Substitutions in a minibinder against an Actinocatenispora SH3 domain-containing protein

The surface covered by the binder combined strands bearing aromatic side chains with loops presenting a proline, a histidine and a glutamate. It belonged to an SH3 domain-containing protein from Actinocatenispora, and the sequence used may represent just one domain. All structures and outcomes described here were predicted computationally, and none was tested by experiment.

Target sequence: MLDTPSMSAVCGELPRAGETVLIGPSAGPHFAHSYWFRVSAVRPSGESGWVYLDGIDPLTDDSIERSLFVRIEGLVIRR

Starting binder sequence: QRVSEARIARLGRDPESQRLIRAVLRYFRRRGEERKVRFFIRMLESAPGPISAEDVLSFFEWLKAQ

The 66-residue minibinder met the target mainly through its third and fourth helices. Each step made one or two substitutions in the template, meaning the best binder up to that point, and was compared with it.

The first step set Ala47Asn with Trp62Phe against the starting template, and predicted binding was weaker. Ala47, in a binder loop, had made a backbone hydrogen bond to the target's Arg66, while Trp62 on helix 4 had rested against the target's Pro29 and Trp50. The variant could not be placed reliably, leaving its contacts unknown. A smaller ring may have covered those two residues less well, but neither substitution could be blamed separately, and both were dropped.

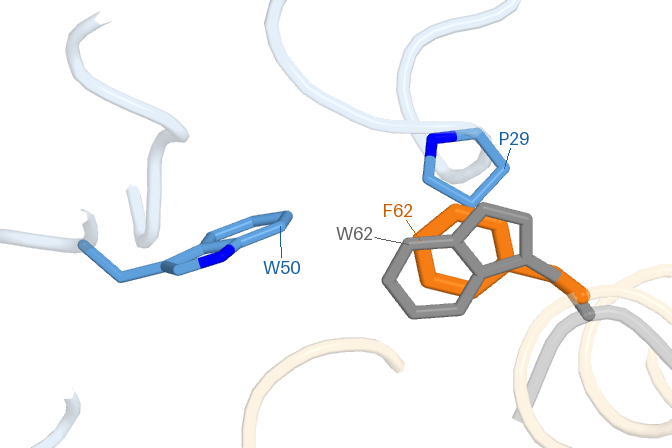
Trp62Phe beside target Pro29 and Trp50, with the old side chain in gray, the new one in orange and target residues in blue. Dashes in these pictures mark polar contacts in a single prediction; the text counts only contacts that most of the models share.

Predicted affinity following Phe39Met and Phe59Met turned out much higher. On helix 3, Met39 kept the phenylalanine's contacts with target Glu47 and Trp50 but not Phe69. On helix 4, Met59 reached target Pro29 as well as His30. Elsewhere, binder Arg38 gained a salt bridge to target Glu47, and binder Met43 settled against target Trp50 and Phe69. Replacing rigid rings with flexible chains probably let the helices seat better. Both substitutions entered the template.

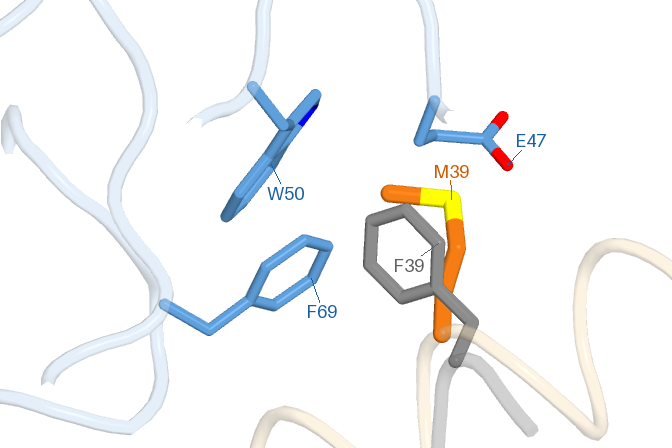
Phe39Met with target Glu47, Trp50 and Phe69.

Modelling of Asp55Met against the target placed it above the template. The aspartate on helix 4 had only grazed target Ala32, whereas methionine lay against both His30 and Ala32, and binder Met39 picked up target Phe69. In this setting, the longer, nonpolar chain seemed to cover more of the target loop. Met55 was carried forward.

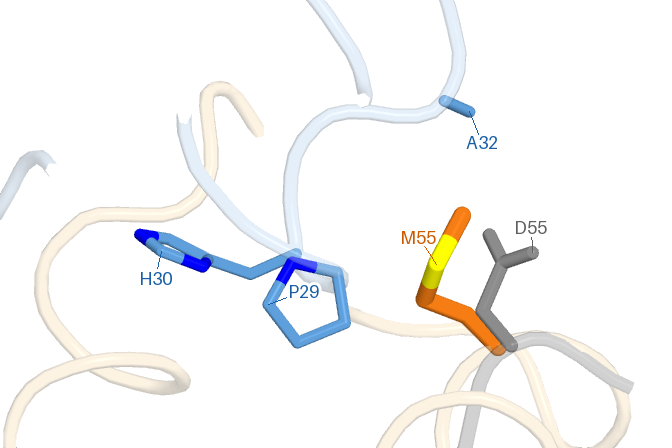
Asp55Met with target Pro29, His30 and Ala32.

The variant carrying Arg35Lys and Met43Gly was predicted to engage the target far less strongly than the template did. On helix 3, Lys35 still touched target Glu47 but lacked the arginine's salt bridge. Met43 had contacted target Pro29, His30, Trp50 and Phe69, while glycine merely brushed His30 and Phe69. Binder Met55 also lost target Ala32, although binder Pro48 gained target Tyr35. Glycine plausibly left a cavity and loosened the helix, but its effect was not isolated. Neither substitution was kept.

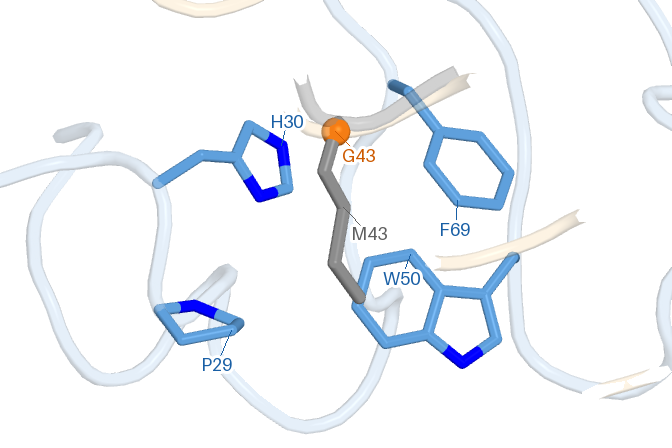
Met43Gly with target Pro29, His30, Trp50 and Phe69.

Relative to the template, Arg38Pro made the modelled interaction much weaker. Proline had no lasting target contact to replace the arginine's salt bridge with Glu47. Binder Arg35 lost its own bridge to that glutamate, and binder Arg42 lost its hydrogen bond to target Tyr52. Proline cannot donate a backbone hydrogen bond, so these losses a turn away on either side suggested a distorted helix 3. Arg38 stayed.

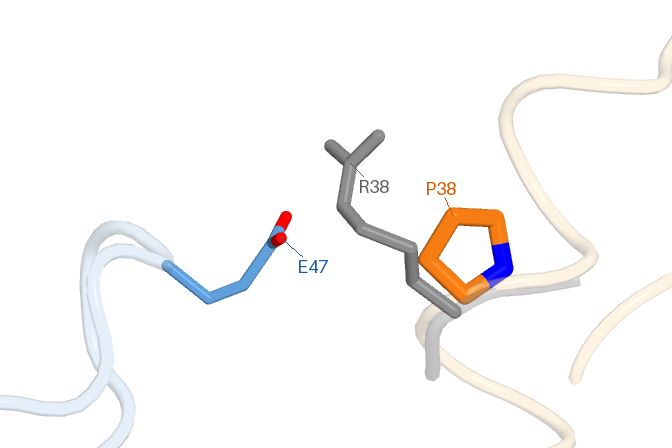
Arg38Pro with target Glu47.

In terms of predicted binding, Ile51Ala with Ser58Arg was an improvement over the template. Binder loop position 51 made no consistent target contact with either side chain. Ser58 on helix 4 had made none either, but arginine lay against target Pro29 and hydrogen-bonded to the backbone of Pro29 and Phe31. Its long reach was the likelier source of the gain, although an indirect effect of Ala51 remained possible. Both joined the template.

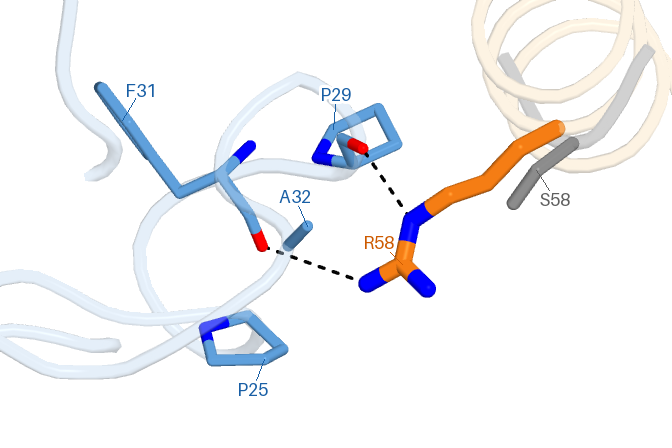
Ser58Arg with target Pro25, Pro29, Phe31 and Ala32.

Glu34Ala versus the template came out about equivalent in predicted binding. Neither side chain at this helix 3 position held a contact with the target, which probably explained why removing the charge mattered so little. The template retained Glu34.

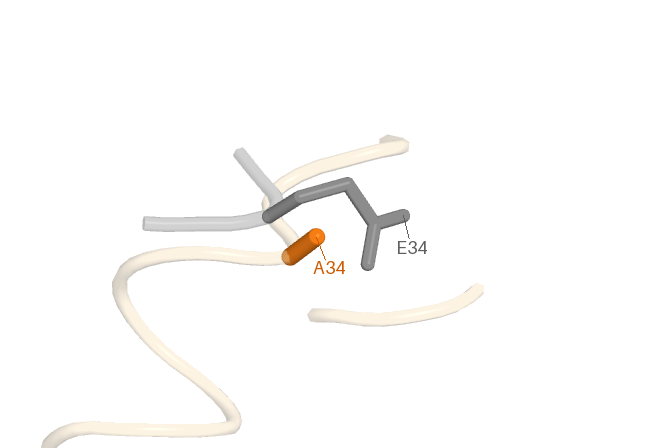
Glu34Ala, with no target residue near enough to be drawn.

Computed affinity after Met55Leu and Met59Tyr was much lower. The two helix 4 methionines had shared target His30, with Met55 also covering target Ala32 and Met59 covering target Pro29. No dependable bound arrangement emerged for the variant. A branched leucine or a bulky tyrosine may have fitted this loop poorly, but there were no new contacts to confirm it. The pair was set aside.

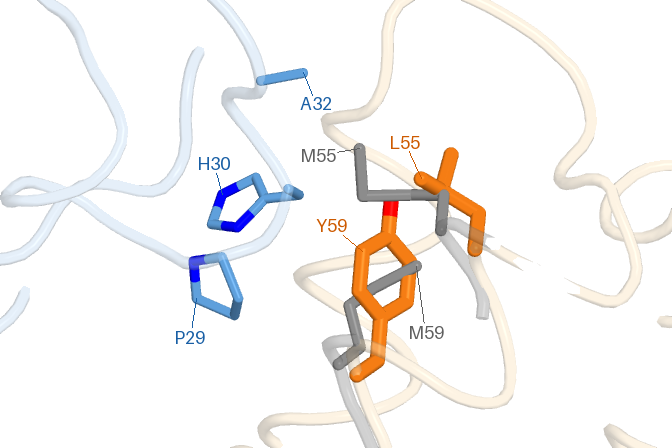
Met55Leu and Met59Tyr with target Pro29, His30 and Ala32.

The prediction for Met43His with Met59Lys placed it far below the template. Both methionines had pressed against target Pro29 and His30, and binder Met43 had also reached target Trp50 and Phe69. The variant's position on the target was uncertain. Burying a polar ring and a charged amine in this largely nonpolar patch was presumably costly, and both methionines remained.

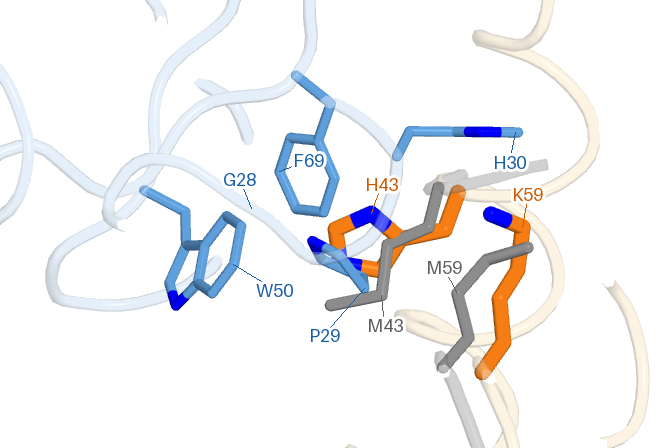
Met43His and Met59Lys with target Gly28, Pro29, His30, Trp50 and Phe69.

The Arg42Ile variant was expected to engage the target less strongly than the template did. In this template, the helix 3 arginine hydrogen-bonded to the backbone of target Ser45, formed a salt bridge with Glu47 and lay along Tyr52 and Phe69. Isoleucine preserved only the contacts with the two rings, suggesting that the position needed a polar tip as well as a nonpolar stem. Arg42 was retained.

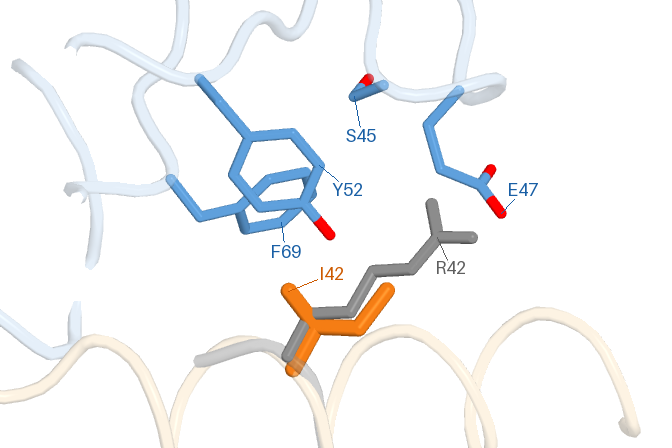
Arg42Ile with target Ser45, Glu47, Tyr52 and Phe69.

Compared with the template, Met55Asp made the predicted interaction stronger. The restored aspartate gave up target His30 and only skimmed Ala32, while binder Arg58 shifted its packing from target Pro29 to Ala32. Methionine had been favored here before Ala51 and Arg58 arrived, so the preference apparently depended on its neighbors. An aspartate one helical turn from the arginine may have helped orient it through charge attraction. Asp55 returned to the template.

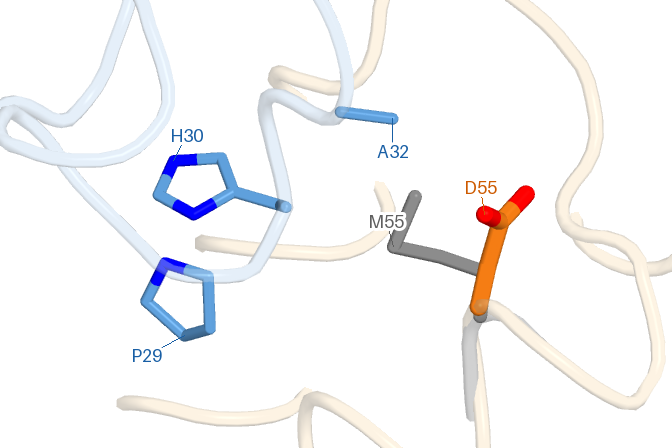
Met55Asp with target Pro29, His30 and Ala32.

For predicted binding, Trp62Leu was a large step backward from the template. Leucine still met target Pro29 but no longer reached Trp50, and binder Arg58 lost its contact with target Ala32. Being hydrophobic seemed insufficient without the breadth of the indole ring, which had spanned both Pro29 and Trp50. The binder kept its tryptophan.

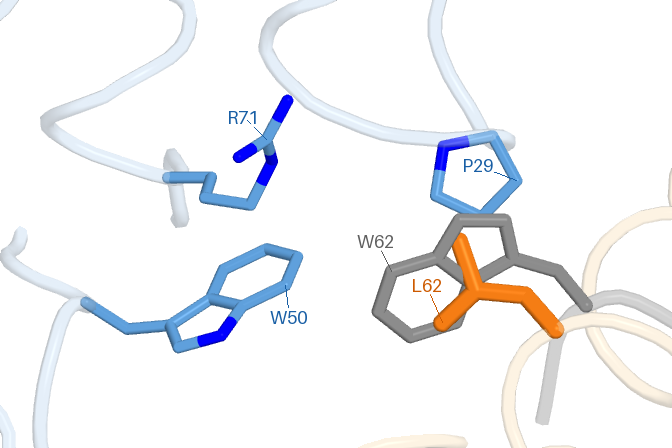
Trp62Leu with target Pro29, Trp50 and Arg71.

Met59Tyr alone, set against the template, gave much weaker predicted binding. Tyrosine touched target Pro29 and His30 just as methionine had, and the only contact lost was between binder Arg58 and target Ala32. That hardly explained so large a drop. A rigid ring may have fitted poorly here, consistent with the earlier paired substitutions that removed phenylalanine or introduced tyrosine. Met59 stayed.

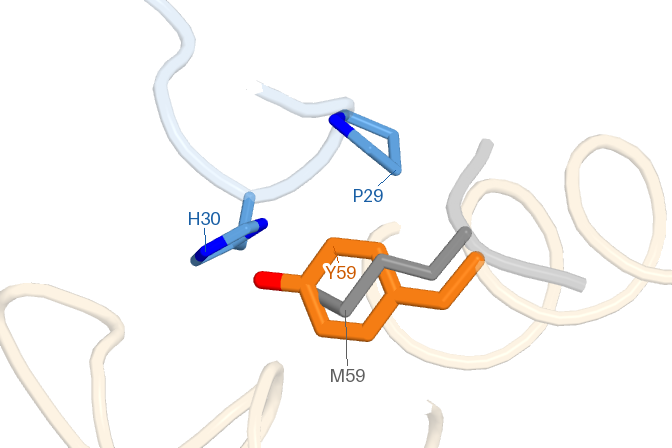
Met59Tyr with target Pro29 and His30.

Modelled affinity following Arg42Tyr and Met43Thr turned out much lower. Tyr42 leaned on target Glu47 and Phe69, giving up the hydrogen bond to Ser45 and all contact with Tyr52. Thr43 had the same target neighbors as methionine, though a short, branched, polar side chain may have filled the space less well. Either substitution could have driven the loss, and neither was adopted.

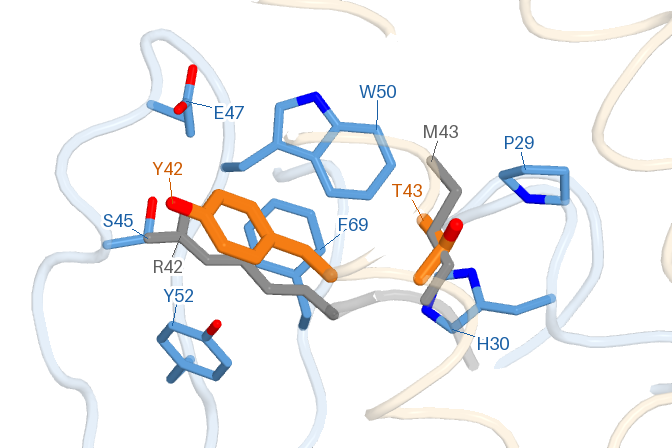
Arg42Tyr and Met43Thr with target Pro29, His30, Ser45, Glu47, Trp50, Tyr52 and Phe69.

Modelling of Arg58Ser with Trp62Ile put the pair well below the template. Arg58 had hydrogen-bonded to the backbone of target Pro29 and touched Ala32, while binder Trp62 had spanned target Pro29 and Trp50. The variant yielded no trustworthy placement. Shortening both side chains probably removed much of the hold of helix 4, and the template was left as it was.

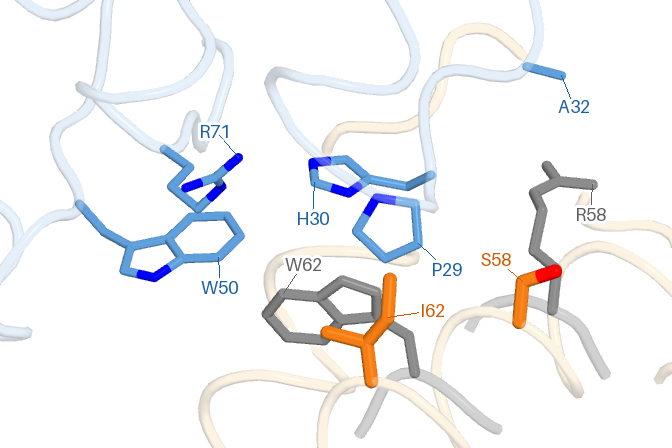
Arg58Ser and Trp62Ile with target Pro29, His30, Ala32, Trp50 and Arg71.

In the prediction, the Met43Trp variant engaged the target much less strongly than the template did. Tryptophan still contacted target Pro29, His30, Trp50 and Phe69, but binder Arg42 no longer rested on target Tyr52. The contacts gave only a partial explanation, and the large ring may have crowded the site and shifted helix 3. Met43 was kept.

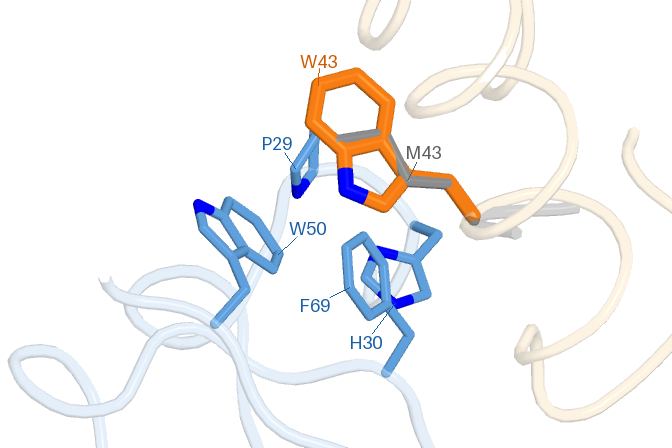
Met43Trp with target Pro29, His30, Trp50 and Phe69.

Relative to the template, Arg58Glu made the computed interaction weaker. Glutamate scarcely reached target Pro29, losing the hydrogen bond to its backbone and the contact with Ala32. Binder Ala47 regained its backbone hydrogen bond to target Arg66, apparently without making up the difference. A carboxylate cannot donate a hydrogen bond to a backbone carbonyl, which likely favored arginine. Arg58 remained.

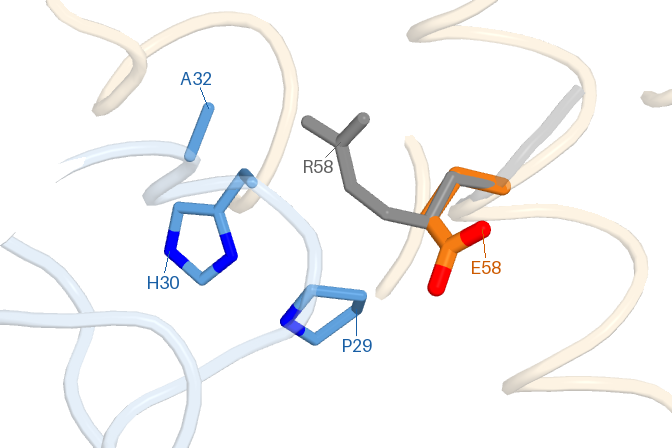
Arg58Glu with target Pro29, His30 and Ala32.

In terms of predicted binding, Arg35Lys with Arg38Ser was neither a clear gain nor a clear loss relative to the template. Ser38 lost the salt bridge to target Glu47, but this time Lys35 maintained both packing and a salt bridge there. One positive partner for the glutamate therefore appeared sufficient, implying that proline at binder position 38 had cost more than just a charge. The template kept both arginines.

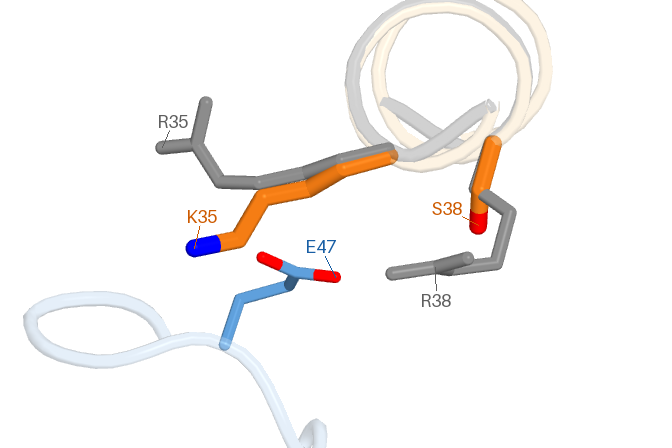
Arg35Lys and Arg38Ser with target Glu47.

The best design overall was the template left by Met55Asp, which differed from the start by Phe39Met, Ile51Ala, Ser58Arg and Phe59Met. It was predicted to bind far better than the starting design, and its interface was modelled with confidence.

Final binder sequence: QRVSEARIARLGRDPESQRLIRAVLRYFRRRGEERKVRMFIRMLESAPGPASAEDVLRMFEWLKAQ

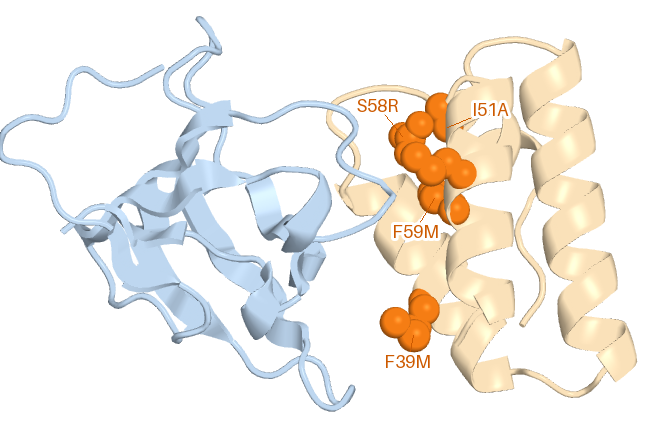
The whole final complex, with the target in pale blue, the binder in pale orange and side chains that differ from the start as orange spheres.

Taken together, the predictions favored flexible, nonpolar side chains over the target's Pro29, His30, Trp50 and Phe69, supplied by methionines at binder positions 39, 43 and 59, alongside a broad tryptophan at 62. Around this core, they favored arginines at 42 and 58 that hydrogen-bonded to the target's backbone, aspartate at 55 once Arg58 was present, and a positive partner for target Glu47, for which lysine at binder position 35 appeared to suffice. Binder Ser46 hydrogen-bonded to the backbone of target Phe69 but was never varied.

The predictions disfavored proline at binder position 38, tryptophan at 43, tyrosine at 59, glutamate at 58, a smaller side chain at 62 and loss of the arginine at 42. Glycine, histidine or threonine at 43 and lysine at 59 also looked best avoided, although each was tried only alongside another substitution.